# Substitutions in a minibinder against a NadR/Ttd14 AAA domain

The surface covered by the binder is a largely helical face of a bacterial NadR/Ttd14 AAA domain-containing protein, where aliphatic and aromatic side chains lie among polar and charged ones. The starting design, a 64-residue minibinder, lays two helices across it. Every structure and binding effect described here comes from a predictive model, and none has been measured.

Target sequence: MEEQVKIALLGSHGVGKTTLCYDLAARLKRLDQSVEIVREVARQCPLPLNRQTTLAAQQWILHRQITDELAAANLADVVLCDRSALDNYAYLVARLGPRQELEPLVADWMRGYDALFKVPILQAPRYDGTRDLSEEFQVAIDRQIDELLVHFGSACVRLDPSRRARWPEDILRDVGLGNNPAQFGLFDGPG

Starting binder: MARRMTREERKARDAKIPQELLDALDEFIDRYSGDREDDKSPEELIAELTDRFRAFLADLDDDD

Folding the sequences together gives this model.
């Protein structure tokens, strides 16, 4: 009996969410689950990101993500979203401040994910301890996502940095799609 | 924490084809990029897009 699960990976840019999505998909396929990945859409935006167009571009990105998630529905046993509506709103808020007219939409959409996982920043300081402006923006977005998760009351599992190699296993166990060792080996139980 | 949608709520939402929303996005881009005589301010075009999405999603909630 088919039961669709919708999972979103949240986190700042450059933390490896896309790679984790592909790792998860490979594991799900070995478990005979079909997967549809909803990719982030920012690079598909037809508007530039400059002072005059930033609000319109960020609005497009948010709304297109929602549309792509709707289109992915019923295409697979598992839908993996590379970013959520909340992540996209975080970039908007970081650049332009909160937009009250958008918050009901984001809040409602966040209720449609079965599970949310926050991917932490793992990057160590450079050898000389310096950090450039792109790293500062990465941290600012990471912080903004944390603040918005509290603001919207969205339950989210935070992936443990010390378990990076095990994150796909941890996610699958949390959502009840873990390994079944009785069938193929000696791994402990399904999730 | 916010209430998660039930399986049945998700299935009802997901059964709708989002072509209406894709059309709204295309119209937004066309009108925003073609800022000629009749186009209103960029802010007004953005508000129209947001209102169309909120109306669409509100209809889904009302059907639940």
């Amino acid at each position: 009996m088919e039961e669709q699960v919708k999972i979103a990976l949240l986190g700042s840019h450059g933390v490896g969410k896309t790679t984790l999505c592909y790792d998860l998909a490979a594991r799900l396929k070995r478990l005979d689950q079909s997967v549809e990945i909803v990719r982030e859409v920012a690079r598909q935006c037809p508007l530039p990101l400059n002072r005059q167009t930033t609000l319109a571009a960020q609005q497009w990105i948010l709304h297109r993500q929602i549309t792509d998630e709707l289109a992915a529905a019923n295409l697979a046993d598992v839908v993996l979203c590379d970013r959520s509506a909340l992540d996209n709103y975080a970039y908007l808020v970081a650049r332009l401040g909160p937009r009250q007219e958008l918050e009901p939409l984001v809040a409602d959409w966040m209720r449609g994910y079965d599970a949310l996982f926050k991917v932490p920043i793992l990057q160590a300081p450079r050898y000389d301890g310096t950090r450039d402006l792109s790293e500062e923006f990465q941290v600012a977005i990471d912080r903004q996502i944390d603040e918005l998760l509290v603001h919207f009351g969205s339950a989210c599992v935070r992936l443990d940095p010390s378990r990076r190699a095990r994150w796909p296993e941890d996610i699958l166990r949390d959502v009840g799609l873990g390994n079944n060792p009785a069938q193929f080996g000696l791994f402990d139980g399904p999730g | 924490m916010a209430r998660r949608m039930t399986r049945e709520e998700r299935k009802a939402r997901d059964a709708k084809i989002p072509q209406e929303l894709l059309d709204a996005l295309d119209e937004f881009i066309d009108r925003y990029s073609g800022d000629r005589e009749d186009d209103k301010s960029p802010e007004e075009l953005i508000a129209e897009l947001t209102d169309r999405f909120r109306a669409f999603l509100a209809d889904l909630d009302d059907d639940d």

Each step is made on the best design so far, called the reference, and compared with it. Substitutions always refer to the binder.

## 1. L57Q

Binder L57, in helix 2, packs against target L105 and W109. Replacing it with glutamine is expected to hurt. The variant cannot be placed with confidence, but a polar amide probably suits this hydrophobic patch less well than leucine.

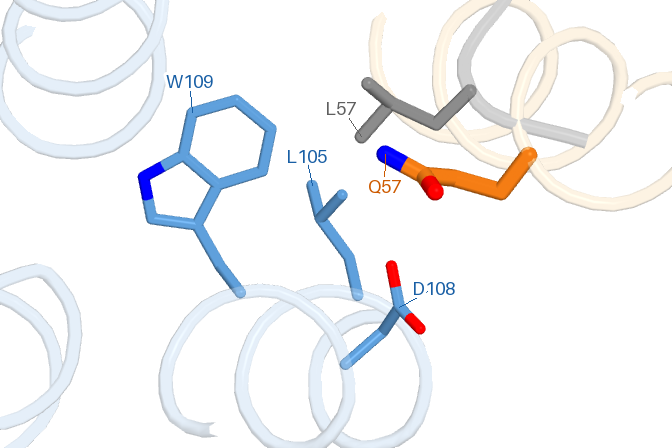
L57Q beside target L105, D108 and W109, with the old side chain gray, the new one orange and target residues blue. Throughout, dashed lines are the polar contacts of just the one model drawn; the text counts only contacts that most of the models share.

## 2. A2V/D14E/L25F

In the N-terminal loop, A2 contacts target R111 and G153. In helix 1, D14 rests on target A73, and L25 on target W60, H63 and R64. Predicted affinity is lower with the three substitutions. No reliable pose emerges, and the loss cannot be assigned to any one of them.

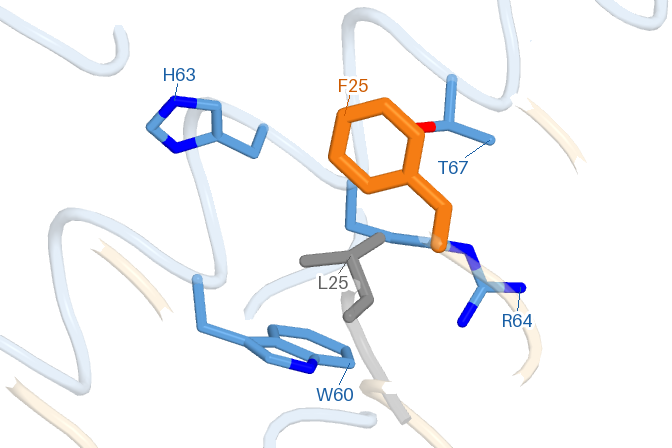
L25F with target W60, H63, R64 and T67.

## 3. D14H

Here D14, against target A73, changes alone. Histidine is predicted to boost binding, and the variant becomes the reference. H14 only grazes target N74, so its own contacts hardly explain the gain. The whole pose shifts: binder L21 meets target T67, while binder R3 and M5 leave target R111, which may relieve repulsion between the arginines.

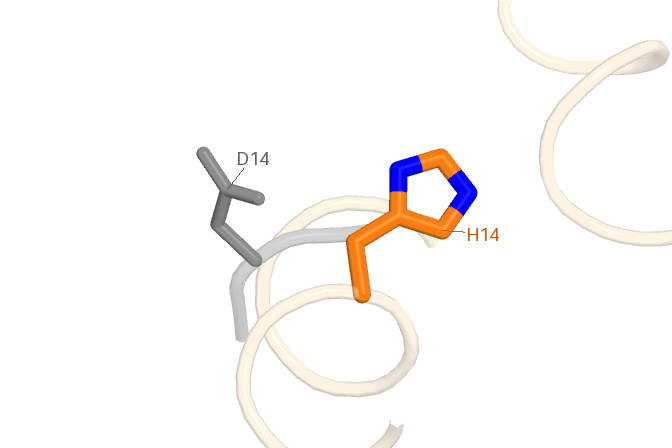
D14H, with the old binder laid onto the new pose and no target residue near enough to draw.

## 4. M5L

Loop residue M5 now has no stable contact with the target. Leucine leaves predicted affinity essentially unchanged and is not kept. It finds no partner either, as one might expect away from the interface.

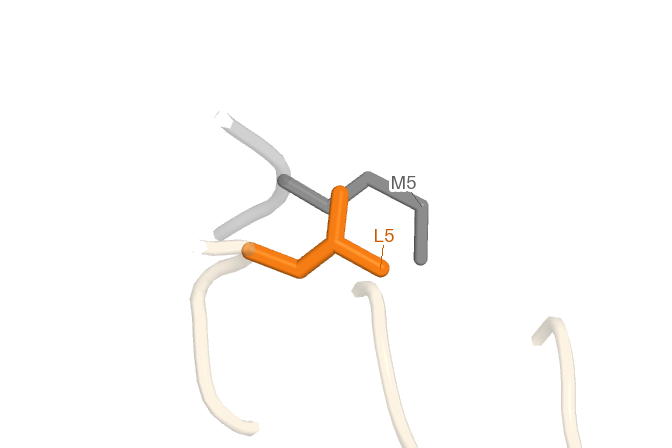
M5L, with no target residue near enough to draw.

## 5. I29F/F53L/L57E

I29, in helix 1, sits against target P46, L47 and W60. In helix 2, F53 contacts target H63, and L57 target I66 and W109. By the model, this variant is far less likely to bind, and its pose is uncertain. Charge at a hydrophobic contact is a plausible cause, although both other substitutions also reshape packing residues.

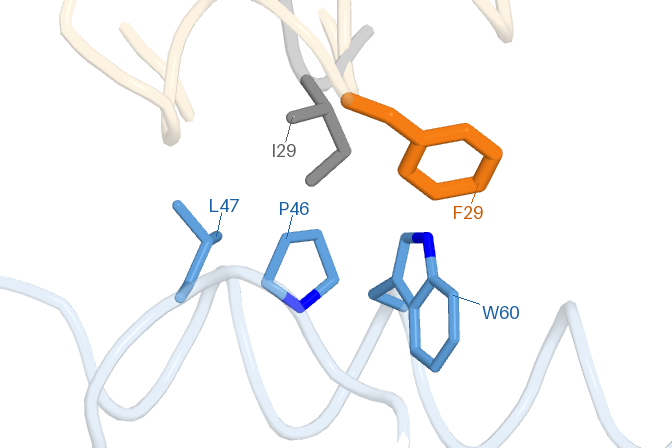
I29F near target P46, L47 and W60, with the variant laid onto the earlier design's pose.

## 6. F28I/I29Y/F53S

F28, in helix 1, lies on target A56, while I29 and F53 make the contacts just described. Substituting all three is predicted to diminish binding sharply. The model settles on no dependable pose. Removing two aromatic rings while enlarging residue 29 may spoil the fit of both helices.

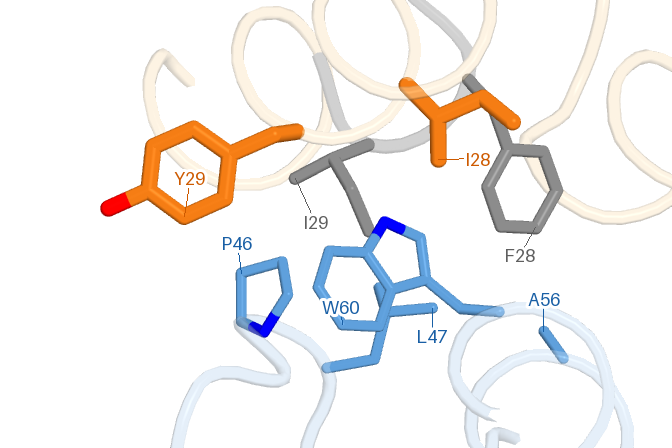
I29Y and F28I with target P46, L47, A56 and W60.

## 7. L22Q/I29M/R54E

L22, in helix 1, packs against target R64 and T67, and I29 against target P46, L47 and W60. R54, in helix 2, just reaches target P104. The combination is expected to hurt. M29 keeps the same partners, but Q22 makes only glancing contact, as does E54 with target E101, P104 and L105. Looser packing at 22 or the meeting of two acidic side chains could be responsible.

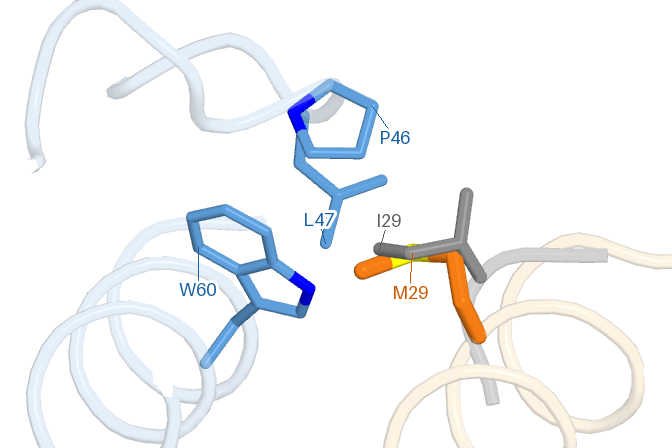
I29M with target P46, L47 and W60.

## 8. I29M/Y32I

I29M is now paired with a substitution at Y32, which covers target L47 and A56 and hydrogen-bonds to the backbone of target Q52. Predicted affinity falls. M29 again retains its contacts, whereas I32 scarcely reaches L47 and A56 and cannot form the hydrogen bond. Losing the tyrosine seems the likelier cause, though it is not tested alone. A new backbone hydrogen bond between binder I46 and target Q59 does not compensate.

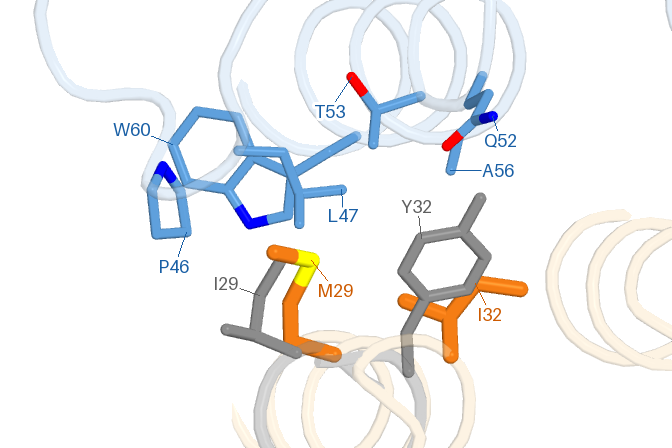
I29M and Y32I with target P46, L47, Q52, T53, A56 and W60.

## 9. P18A/L22Y

Within helix 1, P18 contacts target L70 and A71, and L22 target R64 and T67. The pair is predicted to boost binding greatly and is carried forward.

A18 preserves the proline's contacts. Y22 keeps those of leucine, extends to target A71 and hydrogen-bonds to target D68. Binder R7, K11 and H14 also gain contacts, with the target's A76 backbone, L75 and L70 respectively. Alanine may regularize the helix, since proline lacks a backbone NH, while tyrosine suits a site offering both packing and a carboxylate. Their contributions cannot be separated.

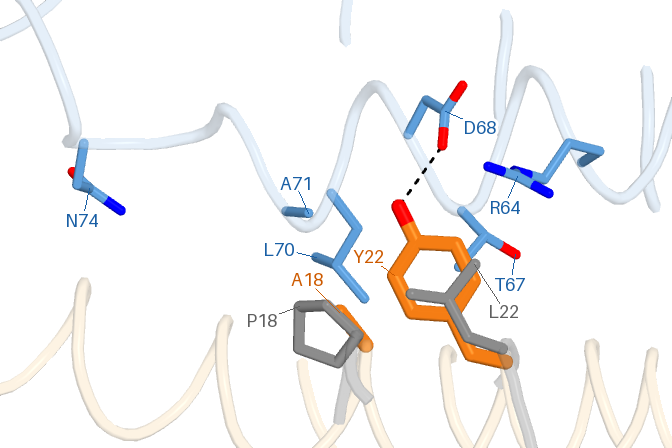
L22Y and P18A with target R64, T67, D68, L70, A71 and N74.

## 10. F28I

F28, still resting on target A56, is substituted alone. The model finds the isoleucine variant less likely to bind. I28 makes no lasting contact, which suggests that reaching the small alanine takes a longer side chain.

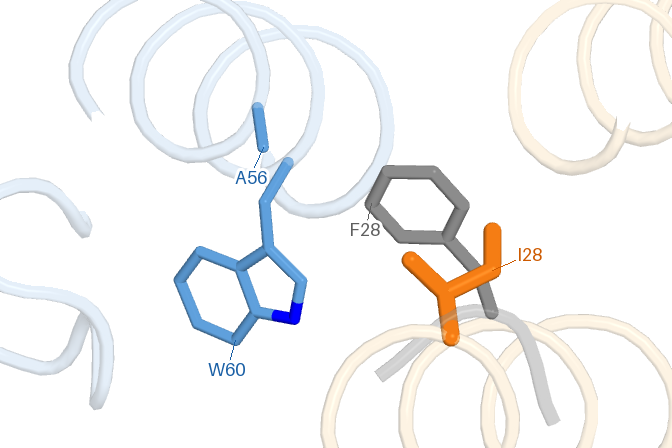
F28I with target A56 and W60.

## 11. R4Y

R4, in the N-terminal loop, has no consistent partner on the target. Tyrosine is expected neither to help nor to hurt, and the reference stands. Y4 is equally unengaged, so the loop appears to contribute little in this pose.

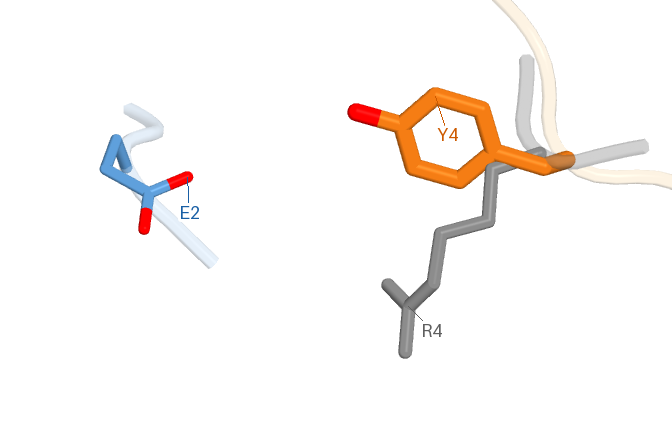
R4Y near target E2.

## 12. Y22W/F53R/L57A

Y22 contacts target R64, T67, D68 and A71, F53 packs against target H63 and I66, and L57 against target W109. Predicted affinity is much lower for this variant. W22 reproduces the tyrosine's contacts, including the hydrogen bond, which points suspicion at helix 2. There R53 leaves H63 to lie on target I66 and L105, and A57 loses W109. Binder A18, T50 and R54 also lose packing.

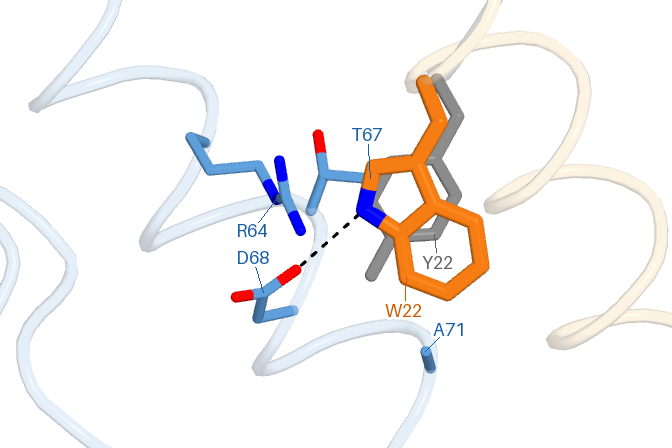
Y22W with target R64, T67, D68 and A71.

## 13. F53G

This step removes the side chain of F53, which covers target H63 and I66. The substitution is predicted to diminish binding. G53 merely brushes target L105, and binder R7 loses its hydrogen bond to target A76. The ring probably supplies useful packing, and glycine may also destabilize the helix.

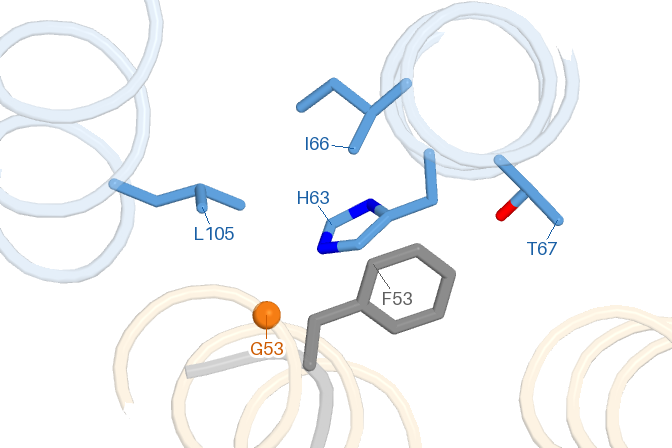
F53G with target H63, I66, T67 and L105.

## 14. R10F/R54I

R10, in helix 1, hydrogen-bonds to target N74, and R54 packs against target P104 and L105. The variant is about as likely to bind as the reference, by the model, and is not adopted. F10 finds target M1, I54 has no regular partner, and binder R7, K11 and H14 shed contacts. Either these interactions matter little or the new packing offsets their loss.

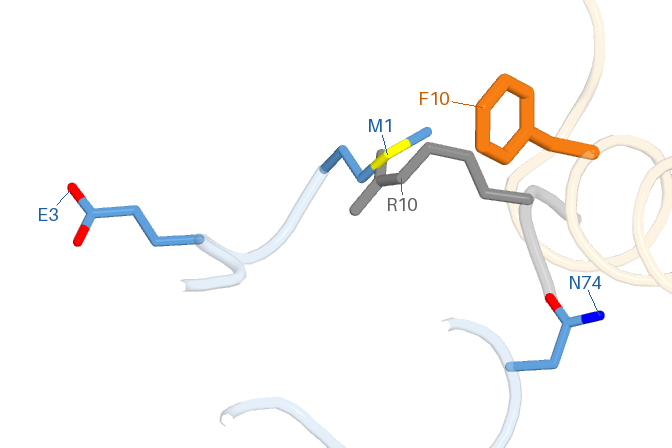
R10F with target M1, E3 and N74.

## 15. L21N/S33K/I46S

In helix 1, L21 lies on target T67 and S33 only skims target L47. I46, in helix 2, packs against target L55 and Q59. Together the substitutions are expected to help, and all three enter the reference.

N21 adds a hydrogen bond to T67, K33 packs against L47, and S46 hydrogen-bonds to Q59 through both backbone and side chain. Small polar residues plausibly match these polar partners, while lysine offers a long aliphatic stem to the leucine, but no single substitution can be credited. Elsewhere contacts are traded: binder L49 gains target Q59, for example, while binder Y32 loses its hydrogen bond to target Q52.

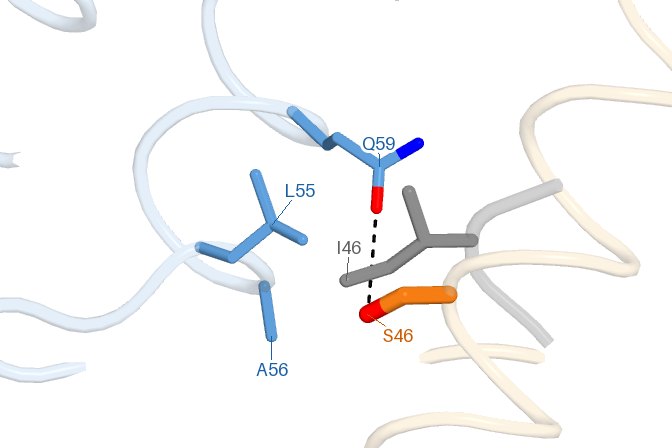
I46S with target L55, A56 and Q59.

## 16. H14Y/R36K/D61K

H14 now packs against target L70 and hydrogen-bonds to target N74. Neither R36, in the connecting loop, nor D61, in helix 2, steadily engages the target. This combination lowers predicted affinity. Both lysines remain free, while Y14 lies on target L70 and A73 without the bond to N74. Binder R7 also loses its hydrogen bond to the N74 backbone, so disruption around that asparagine is a likely explanation.

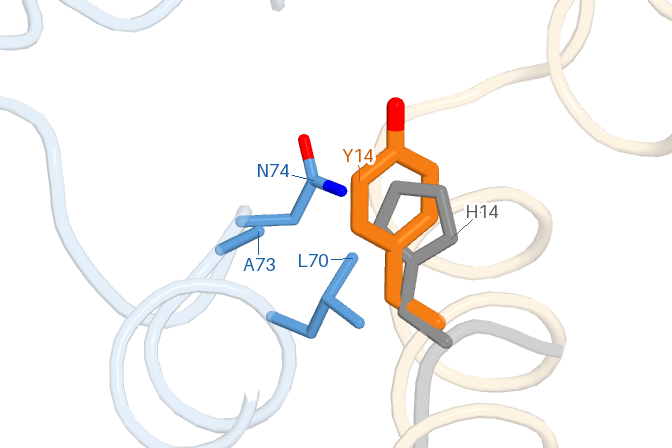
H14Y with target L70, A73 and N74.

## 17. D61K

D61, without a steady target partner, is substituted by itself. Predicted binding is about the same, and the reference is retained. K61 forms a salt bridge with target D108 but also approaches the positive target R111, and these effects may cancel. The result suggests that the loss in step 16 arose mainly from H14Y or R36K.

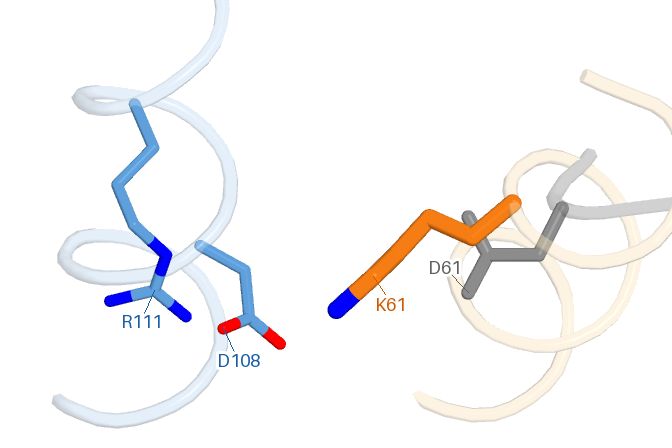
D61K with target D108 and R111.

## What the target asks of a binder

The best design is that of step 15, carrying D14H/P18A/L21N/L22Y/S33K/I46S. Its interface is confidently modelled, and its predicted affinity is far above that of the starting design.

Final binder: MARRMTREERKARHAKIAQENYDALDEFIDRYKGDREDDKSPEELSAELTDRFRAFLADLDDDD

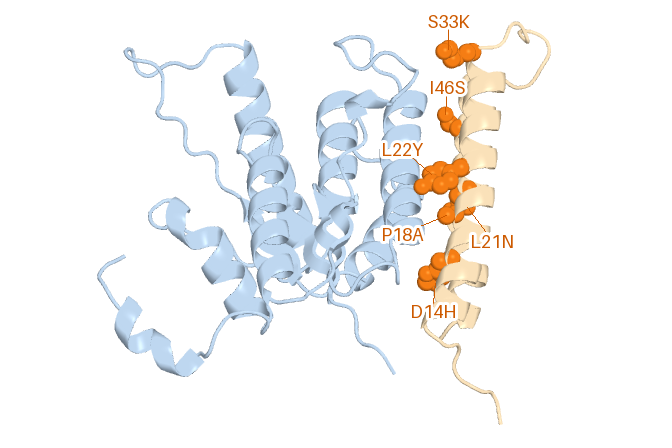
The final complex, with the target pale blue, the binder pale orange and side chains that differ from the start as orange spheres.

The predictions favor a hydrophobic core on both helices. Binder L25, F28, I29 and Y32 cover the target region around L47, A56 and W60, while F53, F56, L57 and L60 cover the region around H63, I66, L105 and W109. Single substitutions support an aromatic ring at binder positions 28 and 53 and a sizeable nonpolar side chain at 57.

Alongside this core, the model favors polar groups matched to specific partners: binder H14 to target N74, N21 to target T67, Y22 to target D68 and S46 to target Q59. Alanine at 18 and lysine at 33 add packing. Apart from H14, these choices are supported only in combination.

The predictions argue against shrinking core side chains or making them polar or charged. They give little reason to vary binder positions 4 and 5, or to add a salt bridge at 61, where a like charge lies close by.